Nanobody design against the anti-adapter protein IraP

A phenylalanine projects from a helix at the center of this site on IraP, an anti-adapter protein from Enterobacterales. Any effect on binding described here is inferred from computed structures and has not been tested by experiment.

Target: MLKPSVEASTEEKQLYGIKKAVIGLIEFVTTSLEQLGVDKLNEIVDPSLDELEVIIIELDKEASNYDDLNLRQALLLSRILISDIRQKNPEICAEGSRMLRRAQIL

Starting nanobody: QVQLQESGGGLVQAGGSLRLSCAASGSTSNIKVMGWYRQAPGKQREFVAISIEEKPFYAGSVKGRFTISRDNAKNTVYLQMNSLEPEDTAVYYCNVLNSGTLYWGQGTQVTVSA

In silico complex, binder last:
Amino acid sequence: MLKPSVEASTEEKQLYGIKKAVIGLIEFVTTSLEQLGVDKLNEIVDPSLDELEVIIIELDKEASNYDDLNLRQALLLSRILISDIRQKNPEICAEGSRMLRRAQIL
Amino acid sequence: QVQLQESGGGLVQAGGSLRLSCAASGSTSNIKVMGWYRQAPGKQREFVAISIEEKPFYAGSVKGRFTISRDNAKNTVYLQMNSLEPEDTAVYYCNVLNSGTLYWGQGTQVTVSA
């Protein structure tokens, strides 16, 4: 999605803001996973996995006001990745991370 | 590389306020995520607040008392801490996500006396 024009509705501008925040969240989670691995991310990285999940749920609640399937899928995949990190399966987490980095949110 | 400098910590009476700053310098470009964490003696480091782009999120224990904000022109994130309690005593750390790499600061001490 290109940056909304000056003439874009309030709804379009708000959706763009949500998409940017979700992209930022994905980068934060996937970078943390890459740098620390599943063991350290479960033990010492903040926000904790529980708090990351809360952030994802809050963003998904905001996104639910819009009909944007790619955004909703990216948020779902983000929650799945948090669950996979808790299970400490690095191969599944690496696959989930790759899927998220390929998400076409914009 | 990015360097982070926290400031604004100190000693304050319960009920008081402090404002922490964390300035990012060096090879900065498009810092999307900036956050605050804290570690009290004998405890694990815990999340306090994060700004993902312009959207703030808070730990439940600080919601309504703490406010995260950012100045993108200065690559600086702030934590306004109001209604401070002794249990807020900790070393406060910032982090930033810059161009696919997470950076952590050295920390600033906040001590809240009864």

Numbering is sequential along each chain, without an antibody scheme. Changed residues are always the binder's, and the residues they touch are the target's. The central phenylalanine, Phe28, starts out against binder Val33 in CDR1, Ile50 in CDR2, and Leu97 and Leu102 in CDR3. Each trial is built on the running best and compared with it.

The first trial puts methionine in place of Asn95, a CDR3 residue that only grazes Phe28. The change is predicted to be beneficial and is kept. Met95 packs against the ring, probably because a longer, nonpolar side chain suits an aromatic surface better than a short amide.

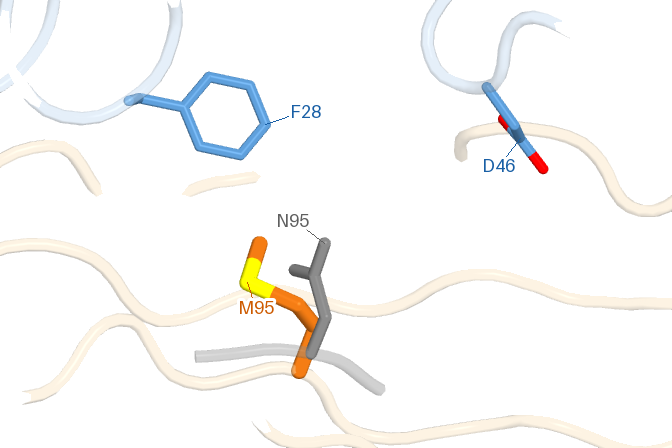
Methionine in place of Asn95 near target Phe28 and Asp46, with the old side chain gray, the new one orange and target residues blue. Only one of the repeated predictions is pictured each time, with dashes for its possible hydrogen bonds; only those that persist from model to model count as bonds in the text.

Next comes arginine in place of Gly100, which brushes Thr31 and Gln35 from CDR3. This variant underperforms in silico and is dropped. The arginine lies against target Arg101, and repulsion in this arrangement may outweigh a new hydrogen bond from binder Gln44 to the backbone of target Glu43.

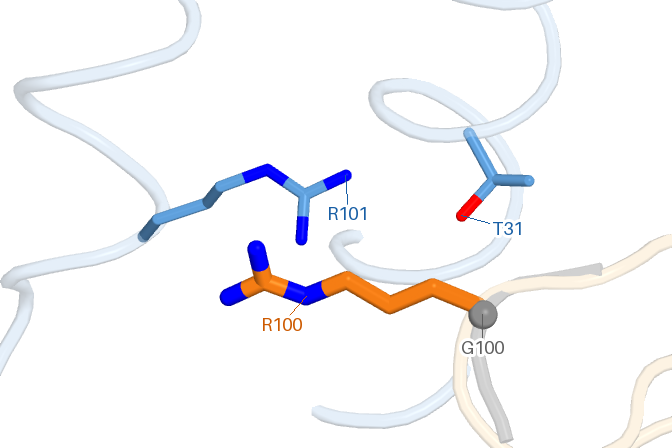
Arginine in place of Gly100, with target Thr31 and Arg101.

Trial 3 combines methionine in place of Phe57 with lysine in place of Leu97. Phe57, in CDR2, covers Ile55, Glu58 and Leu59, while Leu97 rests on Glu27, Phe28 and Thr31. The pair is predicted to impair binding severely, and no reliable pose emerges. Losing a broad ring or bringing a charge against Phe28 could each be responsible.

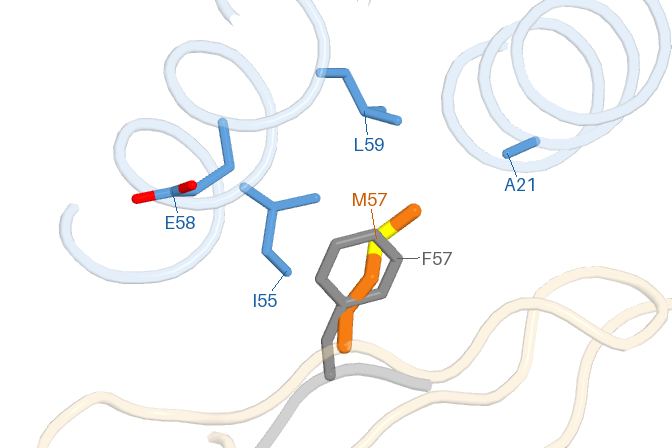
Methionine in place of Phe57, with target Ala21, Ile55, Glu58 and Leu59.

Trial 4 tests asparagine in place of Ala59, a CDR2 residue in faint contact with Glu51. It is predicted to be deleterious. Asn59 does form a hydrogen bond to Glu51, so the contacts do not explain the loss.

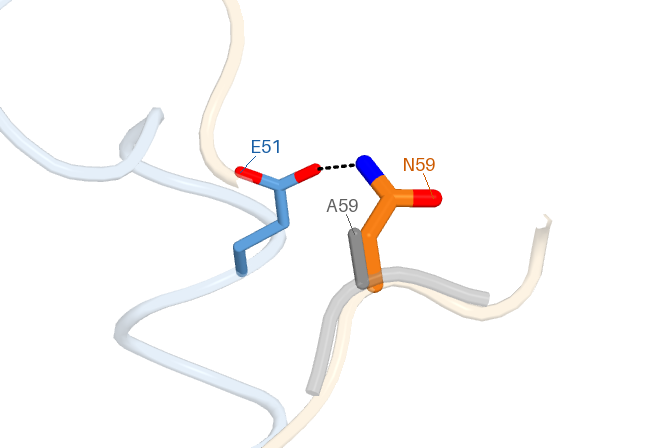
Asparagine in place of Ala59, with target Glu51.

With proline in place of Ile50, which leans on Phe28 from CDR2, the design underperforms badly in silico. Its position on the target becomes uncertain. Proline offers less reach and no backbone NH, so it may disturb both the packing and the local fold.

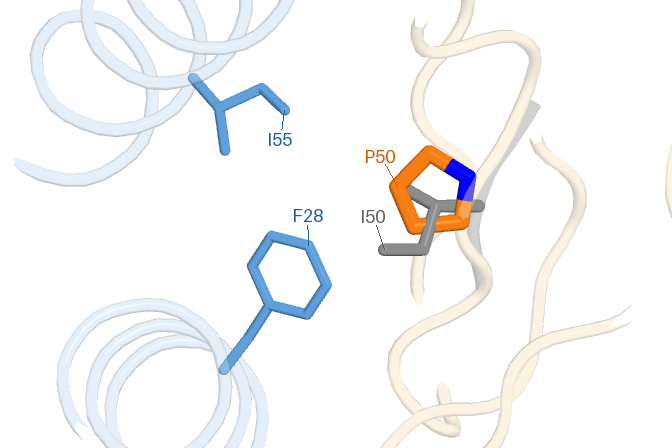
Proline in place of Ile50, with target Phe28 and Ile55.

Trial 6 introduces tryptophan in place of Ile52 and leucine in place of Phe57. Ile52 sits in CDR2 against Ala21, Gly24 and Leu25, and Phe57 covers Ile55, Glu58 and Leu59. The combination is predicted to be strongly deleterious and yields no dependable pose. Tryptophan may be too bulky so close to the helix, or leucine too small to replace the ring.

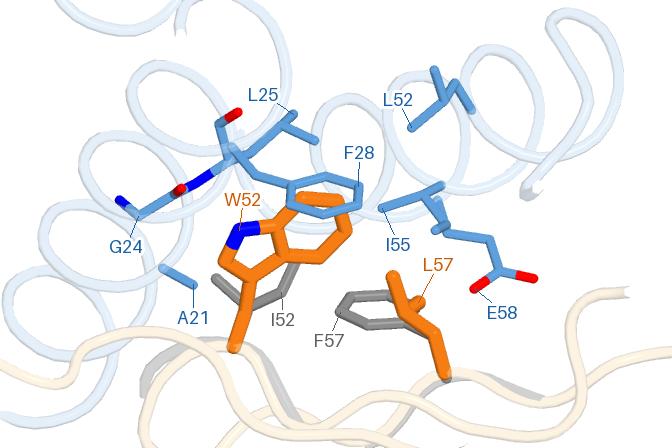
Tryptophan in place of Ile52 and leucine in place of Phe57, laid onto the earlier pose, with target Ala21, Gly24, Leu25 and Ile55.

Glycine in place of Leu97 and proline in place of Leu102 come together next. Both leucines contact Phe28 and Thr31, with Leu97 also reaching Glu27 and Leu102 reaching Ser32. The variant underperforms in silico and cannot be placed with confidence. It likely loses nonpolar cover over Phe28, and either change could reshape CDR3.

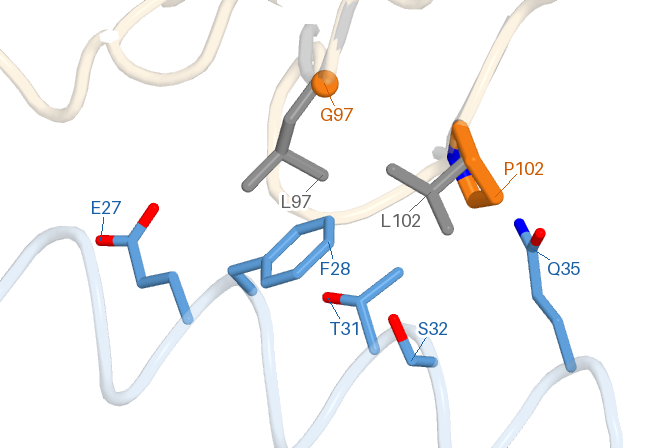
Glycine in place of Leu97 and proline in place of Leu102, laid onto the earlier pose, with target Phe28, Thr31 and Ser32.

Trial 8 makes a single change, valine in place of Leu102, at the contact with Phe28, Thr31 and Ser32. Binding is predicted to be greatly impaired, with no trustworthy pose. Valine is also nonpolar but is shorter and branches nearer the backbone, which suggests that reach and shape matter here.

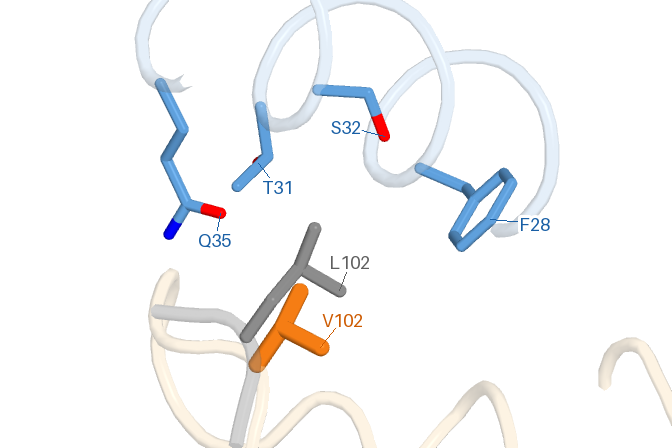
Valine in place of Leu102, with target Phe28, Thr31, Ser32 and Gln35.

Trial 9 puts glutamine in place of both Gly100, which skims Thr31 and Gln35, and Leu102, which lies on Phe28, Thr31 and Ser32. The result underperforms by a wide margin in silico, and the pose is unresolved. An amide may be a poor partner for Phe28, though the two changes cannot be separated.

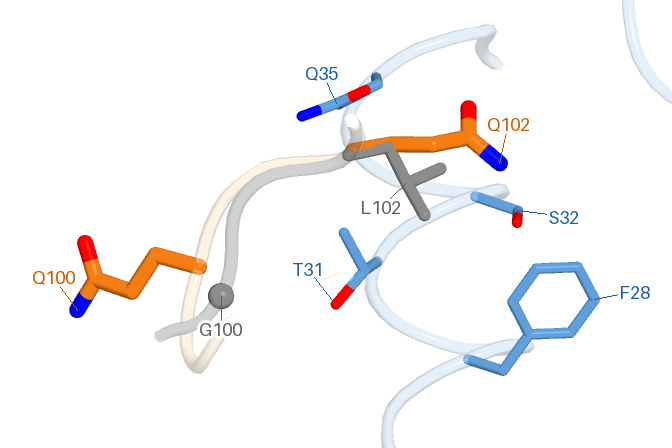
Glutamine in place of Gly100 and Leu102, laid onto the earlier pose, with target Phe28, Thr31 and Gln35.

Trial 10 pairs tyrosine in place of Met95, which packs on Phe28, with arginine in place of Gly100, lightly touching Thr31 and Gln35. The pair is predicted to improve binding and becomes the running best. Tyr95 spans Phe28 and Asp46, while Arg100 only grazes Thr31 and Gln35. Binder Ile50 gains contact with target Pro47, and binder Glu53 loses a salt bridge to target Lys20. Since arginine alone was unfavorable, the gain probably comes from the broader tyrosine or from the combination.

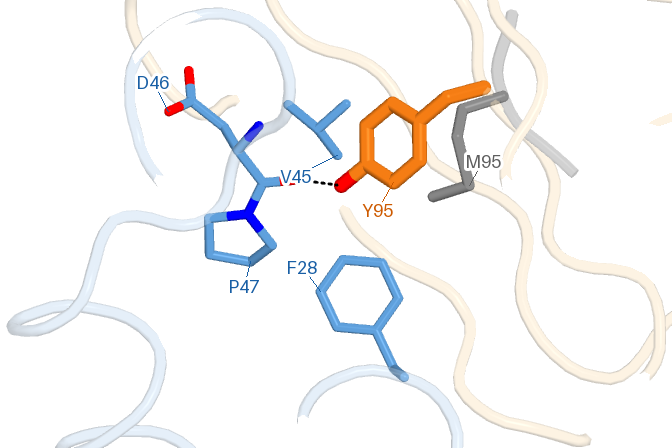
Tyrosine in place of Met95, with target Phe28, Val45, Asp46 and Pro47.

The next trial has asparagine in place of both Leu97 and Leu102. Leu97 contacts Glu27, Phe28 and Thr31; Leu102 now contacts Phe28 and Ser32 and makes a backbone hydrogen bond with Gln35. This is predicted to be highly deleterious, leaving no credible pose. Two short polar groups probably cannot replace the hydrophobic packing around Phe28.

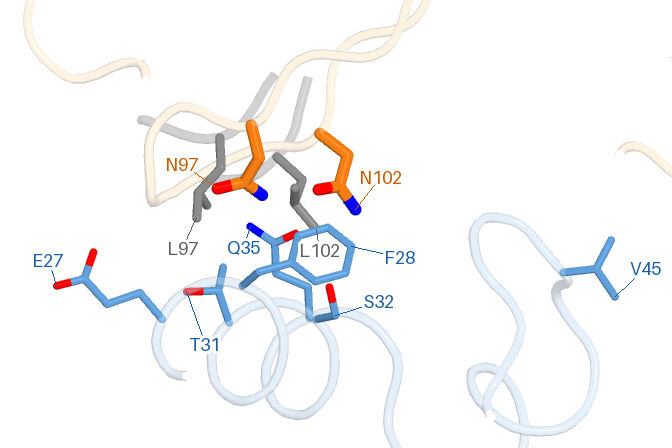
Asparagine in place of Leu97 and Leu102, with target Glu27, Phe28, Thr31 and Gln35.

Trial 12 places tyrosine in place of Ile50, which touches Phe28 and Pro47, and isoleucine in place of Phe57, over Ile55, Glu58 and Leu59. It underperforms sharply in silico, without a settled pose. Crowding at position 50 and lost coverage at 57 are both plausible causes.

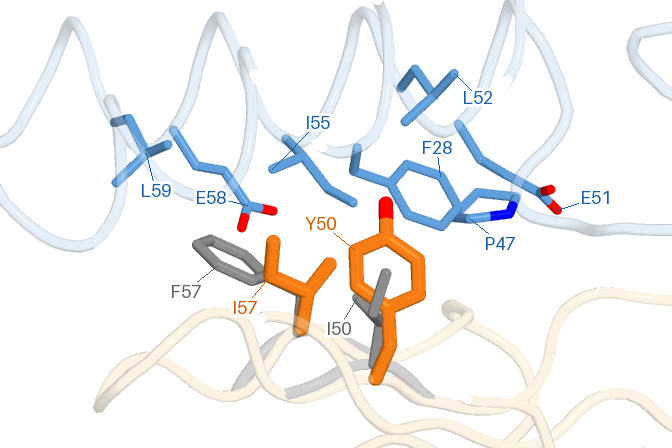
Tyrosine in place of Ile50 and isoleucine in place of Phe57, laid onto the earlier pose, with target Phe28, Pro47 and Ile55.

Trial 13 brings tyrosine in place of Lys55 and methionine in place of Leu97. Lys55, in CDR2, lies along Ile18 and Ala21 and forms a salt bridge with Glu62; Leu97 meets Glu27, Phe28 and Thr31. The variant outperforms the running best in silico, and both changes carry forward. Tyr55 covers Gly17, Ile18 and Ala21, and Met97 keeps the leucine's partners. Binder Glu53 regains its salt bridge with Lys20, while Tyr95 loses contact with Asp46. A flat ring may suit this nonpolar patch well enough to offset the lost Glu62 pairing, but neither change is tested alone.

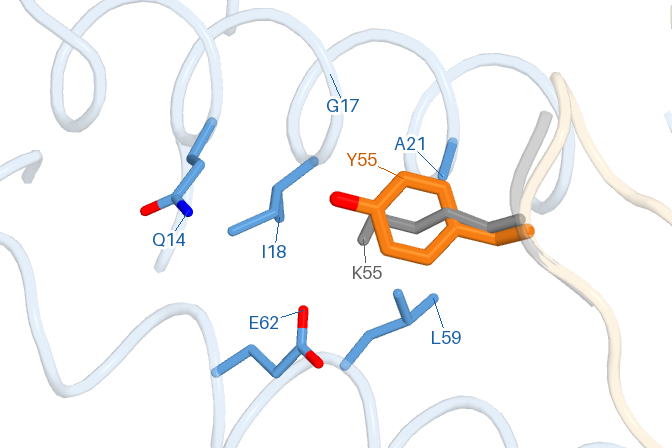
Tyrosine in place of Lys55, with target Gly17, Ile18, Ala21 and Glu62.

Then come arginine in place of Met97, on Glu27, Phe28 and Thr31, and tyrosine in place of Leu102, on Phe28, Ser32 and Gln35. Together they are predicted to impair binding heavily, and the pose is in doubt. Added charge or added bulk may disrupt the fit around Phe28.

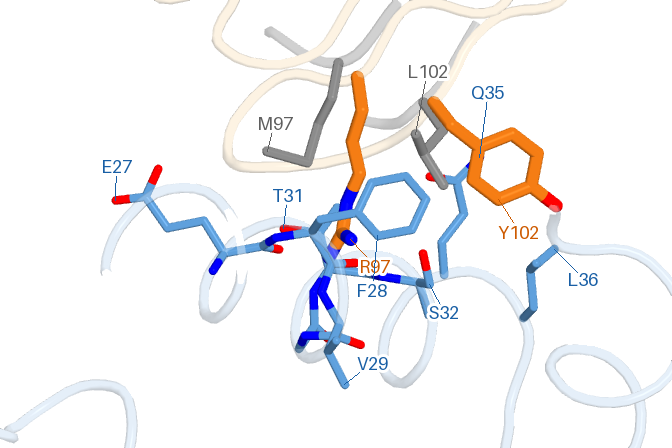
Arginine in place of Met97 and tyrosine in place of Leu102, laid onto the earlier pose, with target Glu27, Phe28, Thr31 and Ser32.

Trial 15 sets aspartate in place of Ser99 and valine in place of Thr101. Both old CDR3 residues graze Thr31, and Thr101 also brushes Gln35. The pair is predicted to be strongly beneficial and is kept. Asp99 has no consistent target contact and Val101 remains peripheral, but framework Trp104 now packs on target Leu36. The changed residues' contacts do not explain the gain; they may act through the shape of the loop.

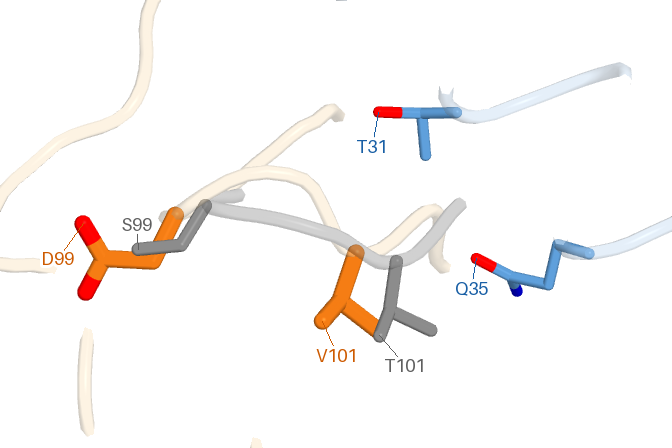
Aspartate in place of Ser99 and valine in place of Thr101, with target Thr31 and Gln35.

Trial 16 tries lysine in place of Arg100 and alanine in place of Leu102. Arg100 now rests on Glu27 and target Leu100, while Leu102 contacts Phe28, Thr31 and Ser32 and bonds to Gln35 through the backbone. The variant underperforms greatly in silico. Lys100 keeps Glu27 and adds a backbone hydrogen bond with Thr31, but Ala102 scarcely reaches Thr31 and Gln35. Lost packing, including binder Trp104 on Leu36, likely outweighs new contacts from binder Lys32 to Gly24 and Tyr37 to Pro47.

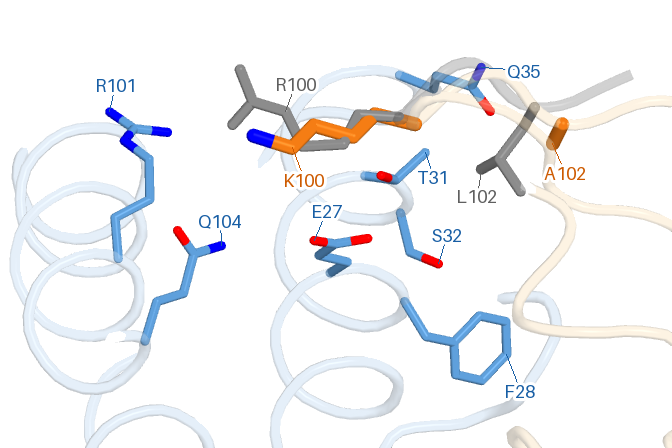
Lysine in place of Arg100 and alanine in place of Leu102, with target Glu27, Phe28, Thr31 and Gln35.

Trial 17 isolates glutamine in place of Arg100, at its contact with Glu27 and target Leu100. This is predicted to be deleterious. Gln100 packs on Glu27 and hydrogen-bonds to it but misses Leu100. In the present loop, arginine's length or its charge near Glu27 seems useful.

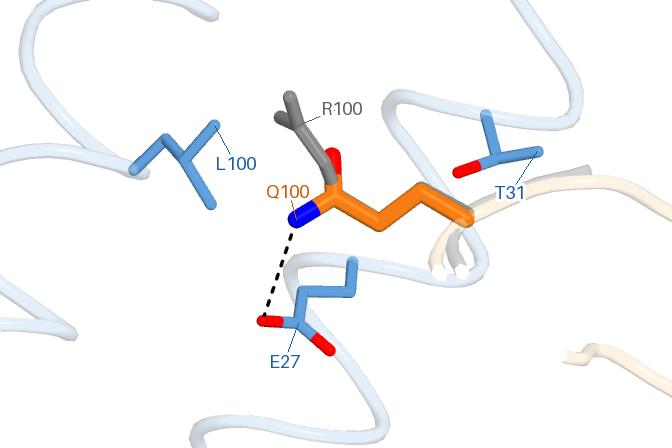
Glutamine in place of Arg100, with target Glu27, Thr31 and Leu100.

Trial 18 restores asparagine in place of Tyr95 and leucine in place of Met97. Tyr95 now packs on Phe28 and Asp46 and hydrogen-bonds to the latter; Met97 contacts Glu27, Phe28 and Thr31. Binding is predicted to be much impaired. Leu97 keeps those partners, but Asn95 hardly touches Phe28. Binder Trp104 leaves Leu36, while binder Lys32 and Val33 pick up Gly24. Position 95 is the likelier cause, in keeping with the first trial.

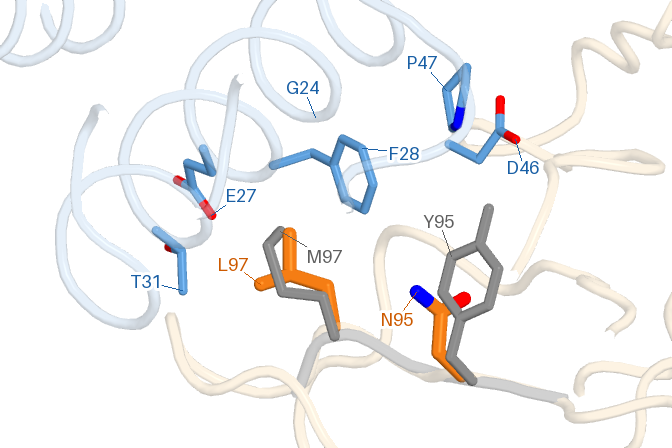
Asparagine in place of Tyr95 and leucine in place of Met97, with target Glu27, Phe28, Thr31 and Asp46.

The best design overall comes from trial 15 and carries Tyr55, Tyr95, Met97, Asp99, Arg100 and Val101. It far outperforms the starting nanobody in silico, and its interface is modeled with confidence.

Final nanobody: QVQLQESGGGLVQAGGSLRLSCAASGSTSNIKVMGWYRQAPGKQREFVAISIEEYPFYAGSVKGRFTISRDNAKNTVYLQMNSLEPEDTAVYYCYVMNDRVLYWGQGTQVTVSA

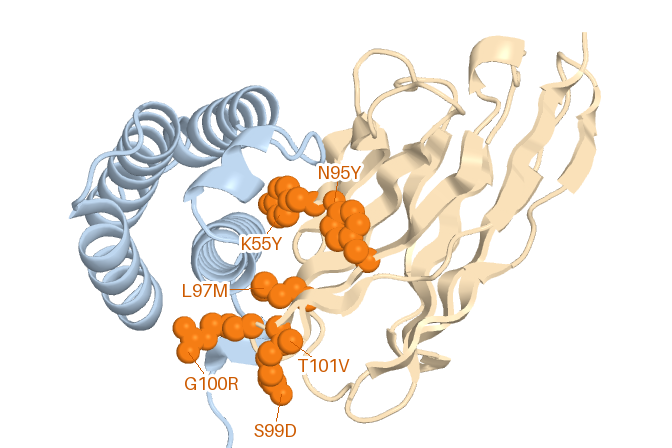
The whole final complex, with the target pale blue, the binder pale orange and side chains that differ from the start as orange spheres.

The predictions favor a close, largely nonpolar enclosure of target Phe28, built from binder Val33, Ile50, Tyr95, Met97 and Leu102. Position 95 does best with a ring that also offers a hydroxyl toward Asp46, position 97 accommodates leucine or methionine, and position 102 prefers leucine even to valine. In CDR2, the favored design has Ile52 against Ala21, Gly24 and Leu25, and aromatic rings at 55 and 57 across the neighboring helical surface, though these are only tested in paired changes.

Around that core, the modeled interface pairs binder Lys32 with target Glu27 and binder Arg45 with target Asp46, and lays binder Trp104 on target Leu36. Arginine at 100 is favored in the final loop, where it reaches Glu27 and target Leu100, but not when it lies against target Arg101. The predictions argue against proline at 50, against short or strongly polar replacements at 97 and 102, and against giving up packing for an extra hydrogen bond.